Scientist: Which surface of the target does this binder cover?

Colleague: The target is a DUF427 domain-containing protein from Devosiaceae. The binder covers a patch of strands and loops that mixes aromatic side chains, exposed backbone and acidic residues.

Scientist: Here is the target sequence: MAQQQCLDKDIKIRPAEGRVHVFFDDAEIISSTRALELDEEGCPLRLYIPLEDIRPDLLLDSDTKTTCPYKGEANYFNLRSATATAEDAAWYYPEPCPLVEDIRHHVAFYGDRVRFERSEI

And here is the starting design, a 74-residue minibinder: QSELERLISEARRLRARKRALEALIRAAEAAGGSGSPRVRRLKALLEIVKARKRRVHRRITELMERRNGRPLPQ

Folding the sequences together gives this model.
């Protein structure tokens, strides 16, 4: 059923080069050398960070779910630091559509809730 | 049928047409070269189909965002 609703769209996924740094509330909260770039037709580039590269205490489970016809059902996290919380700032796809299988076990963030930087390894 | 169902059907038809045009372009390039008038005409048609595809997917996204109450998570 979910796979019957998985529409094809021009989406390419590739490893991000270098180190991706994620900043929240002026502090670096994530540093990963294994991020993925998701290039979706008509959309800005999106970074997906392996869940294992994210400290568990930064991510609070949310009851929010949405459905994407291209990627599947998204679950959300609230993002929490020592000084701030952002509701539904991040999402992941526990059962991604086949076209985007590679984003399984990865988390993405809204670009107006975090700031990204890249550096060479 | 609902607007979303119609758009999904349209998206599938446009994908099939895009693939067919791509195959015709490859055949025309093999026959007359990449600069031939037929290849240019087929590429122009392909761009029309691509533009229609983008509009259909944008509308699907808009409808799903209304249903979800938030932007689709890329």
């Amino acid at each position: 059923m979910a796979q019957q609703q998985c529409l094809d769209k021009d989406i390419k996924i590739r490893p991000a080069e270098g180190r991706v740094h994620v900043f929240f509330d002026d502090a670096e909260i994530i540093s990963s050398t294994r991020a993925l770039e998701l290039d979706e037709e008509g959309c800005p580039l999106r970074l997906y960070i392996p869940l294992e590269d994210i400290r568990p205490d930064l991510l609070l489970d949310s009851d929010t779910k949405t459905t994407c016809p291209y990627k599947g059902e998204a679950n959300y996290f609230n993002l929490r630091s020592a000084t701030a919380t952002a509701e539904d700032a991040a999402w992941y796809y526990p059962e991604p559509c086949p076209l985007v299988e590679d984003i399984r076990h990865h988390v993405a963030f809204y670009g107006d809730r975090v700031r990204f930087e890249r550096s060479e390894i | 049928q609902s607007e979303l169902e119609r758009l999904i059907s349209e998206a599938r038809r446009l994908r099939a047409r895009k693939r067919a045009l791509e195959a015709l372009i490859r055949a025309a390039e093999a026959a007359g070269g990449s600069g031939s008038p037929r290849v240019r005409r087929l590429k122009a048609l392909l761009e029309i189909v691509k533009a229609r595809k983008r509009r259909v997917h944008r509308r699907i996204t808009e409808l799903m965002e209304r249903r979800n109450g938030r932007p689709l998570p890329q």

What is the evidence for each variant?

Colleague: Structures and outcomes are both computed, not measured, with shifts in binding reflecting how a structure prediction model scores each interface. Every variant is made from the best design so far and compared with it.

Scientist: Let's begin with the binder changes K53L and R70Y. What do the original residues touch?

Colleague: K53, in the second helix, has no steady target contact. R70, in the tail loop, lies against target T66, Y76 and D88 and forms a salt bridge with D88. Predicted binding is weaker for the variant, and no reliable pose emerges. Tyrosine cannot supply the positive charge, which may matter, but either change could be responsible.

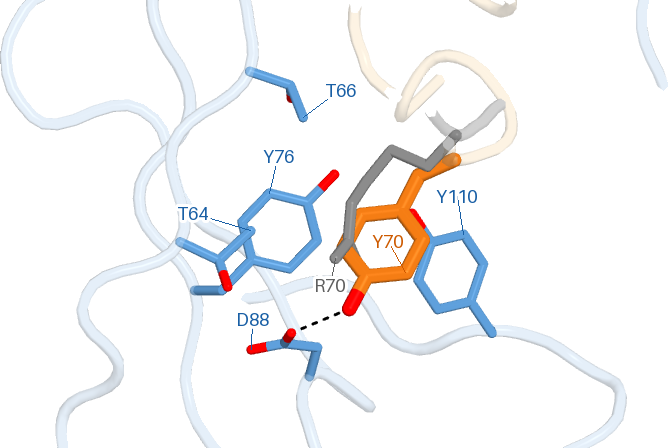
Binder change R70Y, with the old side chain in gray, the new one in orange, and target residues including T66, Y76 and D88 in blue. In every panel, a dashed line is a polar contact in that particular model; the text goes by what most predictions agree on, which may be fewer bonds.

Scientist: What about K43E, N68Q and R70H together?

Colleague: Both K43 and N68 are in the second helix. K43 has no lasting partner, while N68 touches target T66 and hydrogen-bonds to the backbone of T67. The variant comes out about level in the prediction and is not kept. Q68 preserves those contacts, and H70 rests on target T64, T66 and Y76. The D88 salt bridge goes, but binder K53 gains one with target E41, so gains and losses may cancel.

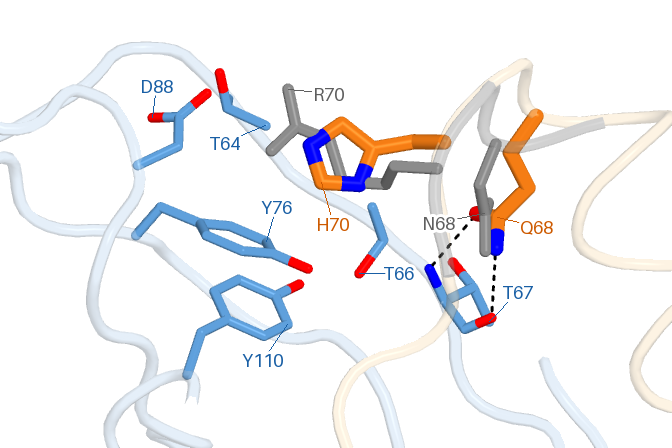
R70H and N68Q beside target T64, T66, T67, Y76 and D88.

Scientist: And if R70H comes with H57R and T61M?

Colleague: In the second helix, H57 sits against target Y70 and hydrogen-bonds to it, while T61 only grazes that tyrosine. Predicted affinity is far lower, with no dependable placement of the binder. Since R70H also appears in a level variant, I suspect the loss of H57, although it is not tested alone.

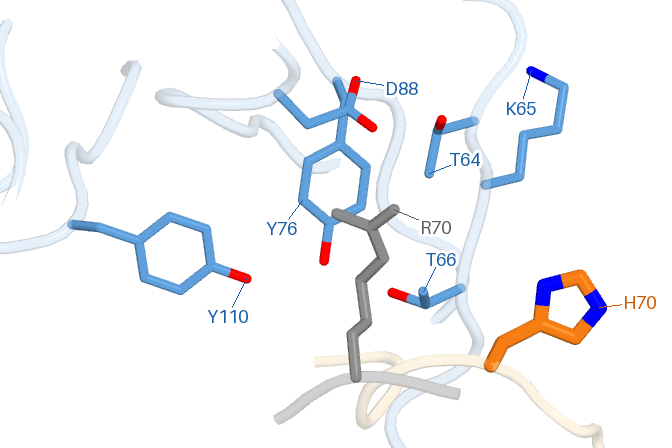
R70H, with the variant laid onto the earlier design's pose, near target T66, Y76 and D88.

Scientist: What does I60M do by itself?

Colleague: I60, in the second helix, just brushes target L7, P69 and Y70. Methionine comes out behind in the prediction, and the pose is uncertain. Such faint contacts hardly explain that, though the branched isoleucine may help the binder's own packing.

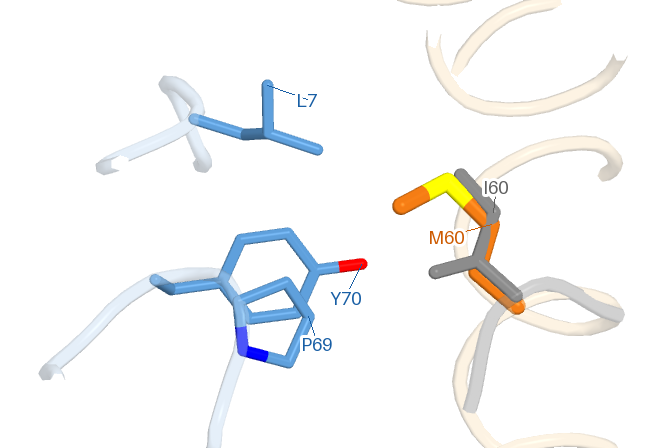
I60M with target L7, P69 and Y70.

Scientist: How about E22R, in the first helix?

Colleague: E22 makes no persistent contact with the target. Predicted binding is about the same, so the change is not kept. Arginine finds no partner either, suggesting that charge here matters little.

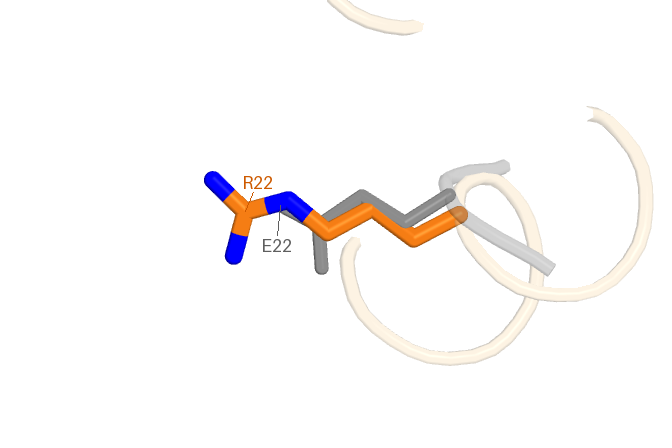
E22R, with no target residue close enough to be drawn.

Scientist: What happens with Q74M, at the tip of the tail?

Colleague: Q74 nestles against target C43 and R46 and hydrogen-bonds to R46 and the backbone of P44. Its own backbone bonds to target Y48 and K71. The variant is inferior by the score and has no trustworthy pose. Methionine is similar in length but lacks the amide, so the side-chain hydrogen bonds are the likely loss.

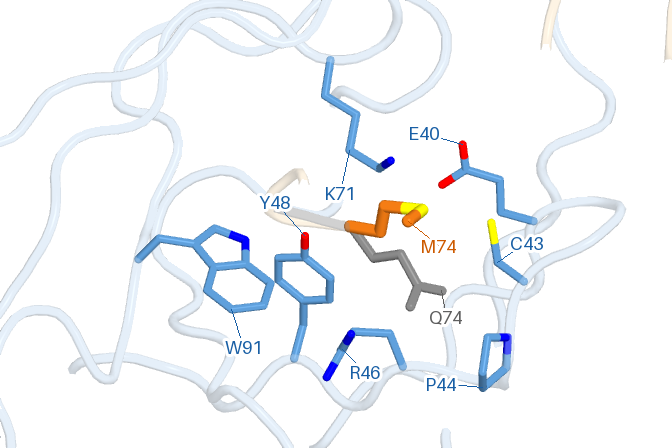
Q74M among target C43, P44, R46, Y48 and K71.

Scientist: And Q74P?

Colleague: It replaces the same glutamine, with the same polar network. Predicted affinity is lower, and the binder's position is again unresolved. Proline also lacks the side-chain amide, which fits the same explanation, and it restricts the backbone too.

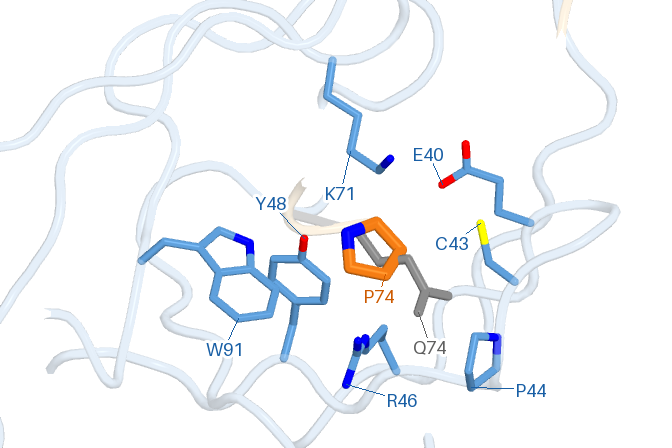
Q74P among target C43, P44, R46, Y48 and K71.

Scientist: What comes of S9A with V39A?

Colleague: S9 in the first helix and V39 in the second have no steady hold on the target. The prediction is essentially unchanged, and the pair is left out. Neither alanine engages the target, which probably explains the indifference.

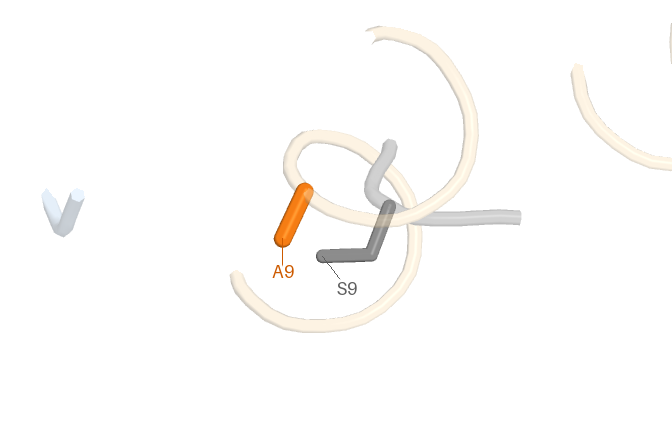
S9A, with no target residue near enough to show.

Scientist: What about I8Q?

Colleague: I8, in the first helix, leans on target L7. The variant is roughly equal by the score, so the starting design remains the best design so far. Glutamine still meets L7, suggesting that this contact does not require a hydrophobic residue. Elsewhere, binder R70 loses its packing against target D88.

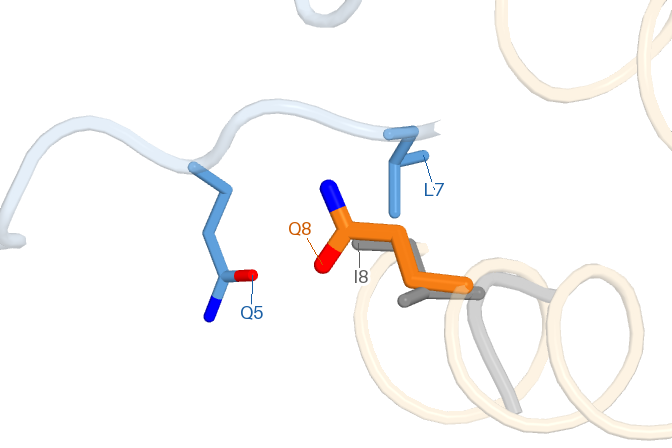
I8Q next to target Q5 and L7.

Scientist: How do K50L and L72I fare together?

Colleague: K50, in the second helix, has no regular target partner, and L72, in the tail, touches target P69. Predicted binding is stronger, and both changes are carried forward. L50 skims target E41, while I72 settles against C68. Binder K18 and K53 gain salt bridges with target D10, and K53 also pairs with E41, although binder R70 loses its packing against D88. The binder may be seated better against the acidic residues, but neither change can be credited alone.

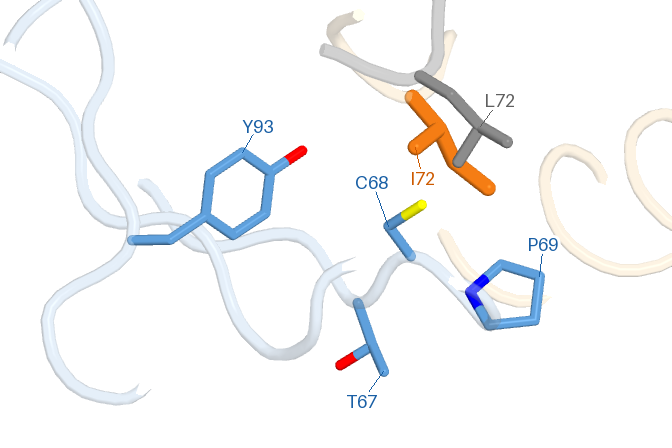
L72I with target T67, C68, P69 and Y93.

Scientist: What about its neighbour, with P73I?

Colleague: P73 lies against target Y76 and W91, and its backbone hydrogen-bonds to Y93. The variant falls far behind in the prediction, with no credible pose. Proline's compact ring probably both fits the aromatic surface and holds the tail in shape.

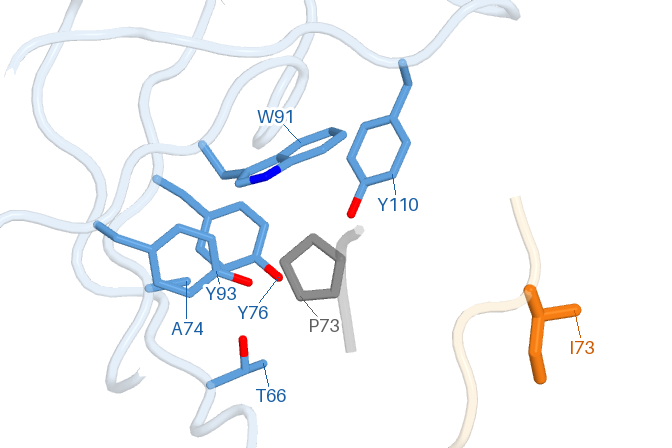
P73I, with the variant laid onto the earlier design's pose, near target Y76, W91 and Y93.

Scientist: What does N68Q do on its own?

Colleague: N68 still touches target T66 and bonds to the T67 backbone. Predicted affinity is higher with glutamine, making this the best design so far. Q68 has the same partners, and binder I60 loses its packing against target P69, so the contacts do not explain the gain. The longer side chain might allow a more relaxed hydrogen bond. In the earlier, level variant, the accompanying changes or the different background may have masked that.

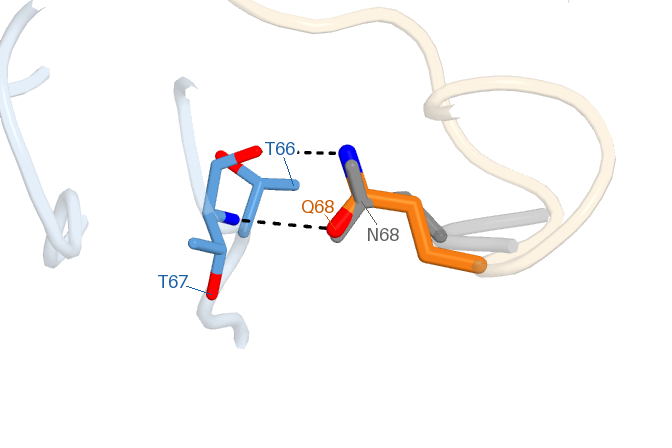
N68Q beside target T66 and T67.

Scientist: Suppose R54K, Q68Y and I72Y come together?

Colleague: R54, in the second helix, touches target G42, Q68 holds T66 and T67, and I72 meets C68. This combination is inferior by the score. K54 shifts to target E41, Y68 keeps the glutamine's contacts, and Y72 lies against E40, C43 and C68, hydrogen-bonding to E40 and K71. Contacts also appear with target C6, L7 and D8. However, binder K18 and K53 lose their salt bridges to D10, and K53 its bridge to E41, which may outweigh the additions.

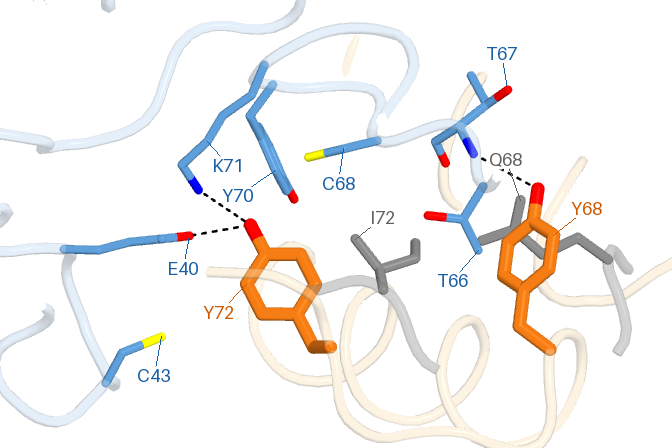
I72Y and Q68Y with target E40, C43, T66, T67, C68 and K71.

Scientist: How does P73Y compare?

Colleague: The proline is still resting on target Y76 and W91 and bonding to Y93. With tyrosine, predicted binding is much weaker, and the complex has no well-defined arrangement. Neither an aliphatic nor an aromatic replacement serves, so proline's shape seems to matter more than added bulk.

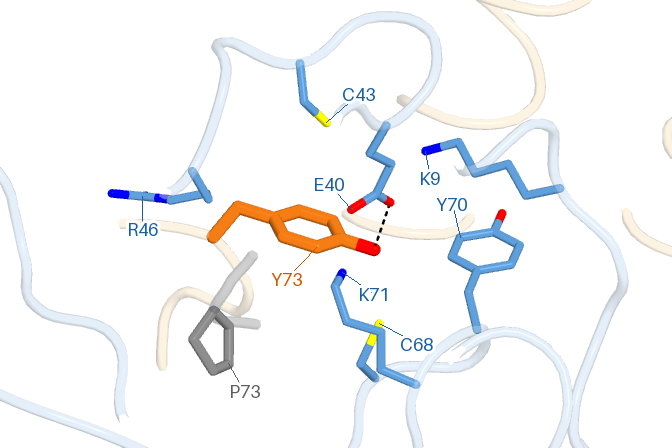
P73Y with target residues including E40, C43, C68, Y70 and K71.

Scientist: And Q68G?

Colleague: Q68 sits at the end of the second helix, against target T66 and bonded to the T67 backbone. Glycine is far inferior by the score and leaves the pose in doubt. Asparagine, glutamine and tyrosine can all make those contacts. Glycine has no side chain to offer and may also loosen the helix leading into the tail.

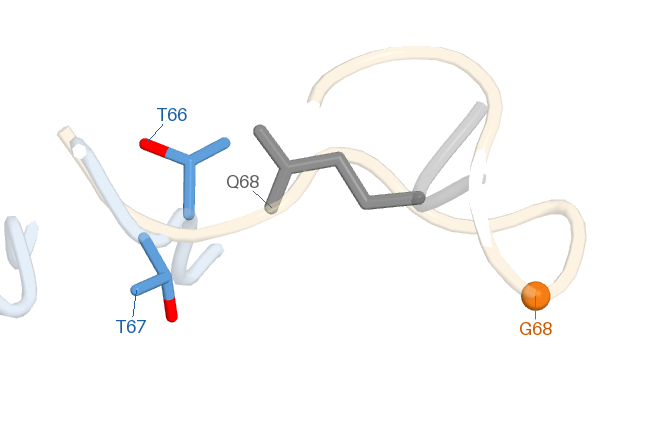
Q68G, with the variant laid onto the earlier design's pose, beside target T66 and T67.

Scientist: What happens with I8F, R54I and I72Y?

Colleague: The old residues touch target L7, G42 and C68, respectively. Predicted affinity is much lower. F8 reaches target Q5 and L7, and Y72 spreads across T67 through Y70, but I54 has no stable contact. Despite some gains elsewhere, binder K18 and K53 again lose their D10 salt bridges, and H57 leaves target K9. The larger rings may shift the binder, though the individual effects cannot be separated.

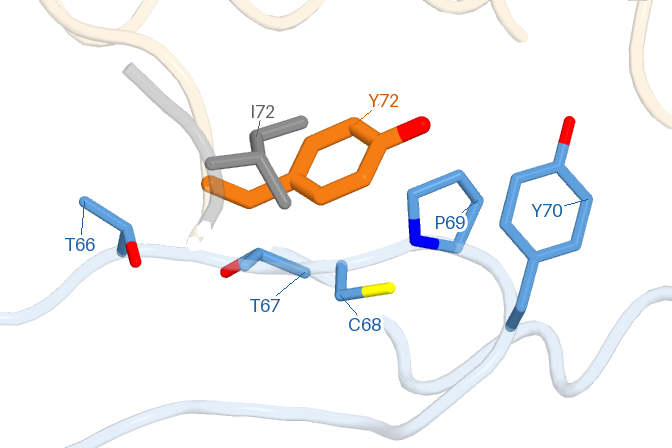
I72Y with target T66, T67, C68, P69 and Y70.

Scientist: What about R26D, R41A and T61M?

Colleague: R26 in the first helix and R41 in the second lack steady target contacts, and T61 only skims target Y70. The variant comes out ahead in the prediction, and all three changes are kept. D26 and A41 remain unengaged, but M61 now lies against target P69 and Y70, and binder Q68 adds packing against T67. A flexible, nonpolar methionine suits those rings, although the reduced positive charge could also contribute. The earlier variant containing T61M lacks H57 and R70, which may account for its different outcome.

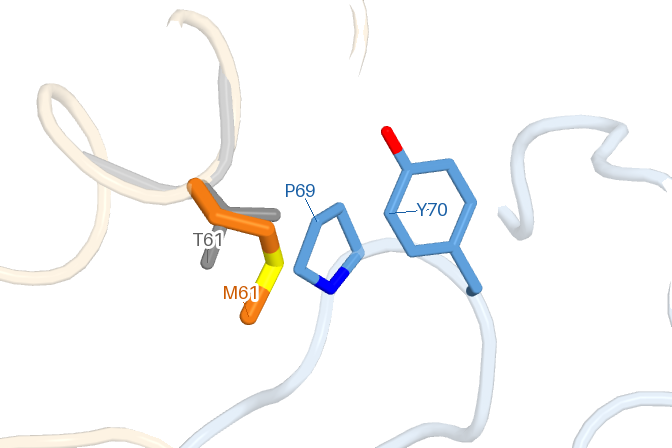
T61M beside target P69 and Y70.

Scientist: How about I8F, I48P and I60M?

Colleague: I8 touches target L7, I48 in the second helix has no steady partner, and I60 makes only glancing contact with L7, P69 and Y70. Predicted binding is far weaker. F8 adds target Q5, M60 fits more closely against L7, P69 and Y70, and P48 stays unengaged. Yet binder R15, K18 and K53 all lose their salt bridges with target D10. A mid-helix proline may distort the binder, but I60M is also unfavorable alone.

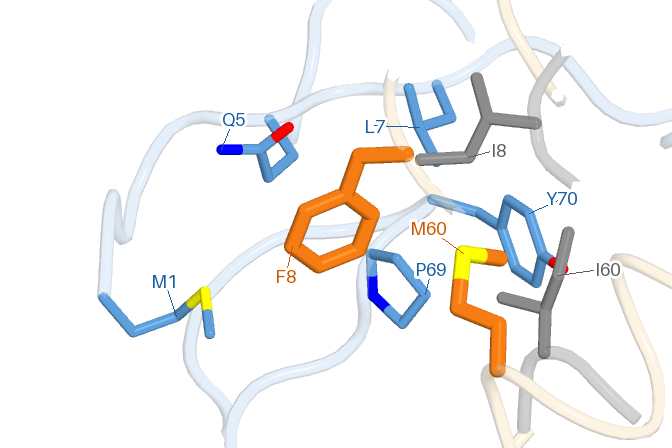
I60M and I8F with target Q5, L7, P69 and Y70.

Scientist: Which design is best overall?

Colleague: It carries R26D, R41A, K50L, T61M, N68Q and L72I. Its predicted binding is far stronger than the starting design's, and its interface is modelled with confidence. Its sequence is: QSELERLISEARRLRARKRALEALIDAAEAAGGSGSPRVRALKALLEIVLARKRRVHRRIMELMERRQGRPIPQ

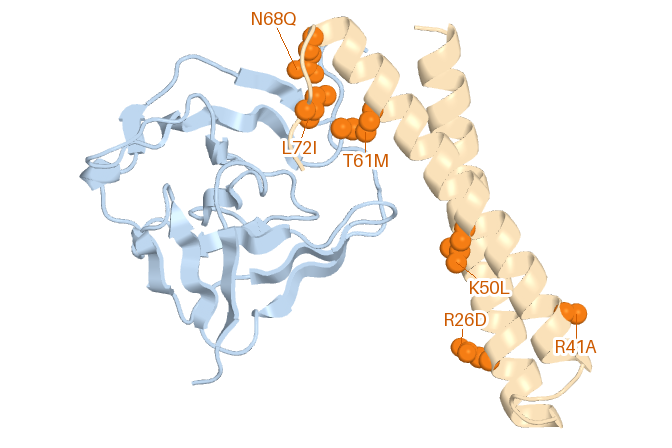
The whole final complex, with the target in pale blue, the binder in pale orange, and side chains that differ from the start as orange spheres.

Scientist: So what does this target want from a binder?

Colleague: In the binder's tail, the predictions favor proline at 73 against target Y76 and W91, and glutamine at 74 to hydrogen-bond with target P44 and R46. Just before the tail, they favor glutamine at 68, reaching the target's T67 backbone. Single changes support each of these, as well as keeping isoleucine at 60.

The evidence elsewhere comes from combined changes and contacts, so it is less direct. It points to histidine at 57 and methionine at 61 against the target's P69 and Y70 loop, isoleucine at 72 against C68, and arginine at 70 near D88, though histidine may be tolerated there. Positive side chains at binder 15, 18 and 53 suit target D10, and variants that lose those bridges fall behind even while adding other contacts.

The predictions argue against replacing binder P73, removing the amide at 74, or putting glycine at 68 or methionine at 60. More tentatively, they disfavor tyrosine at 72 and proline within the second helix.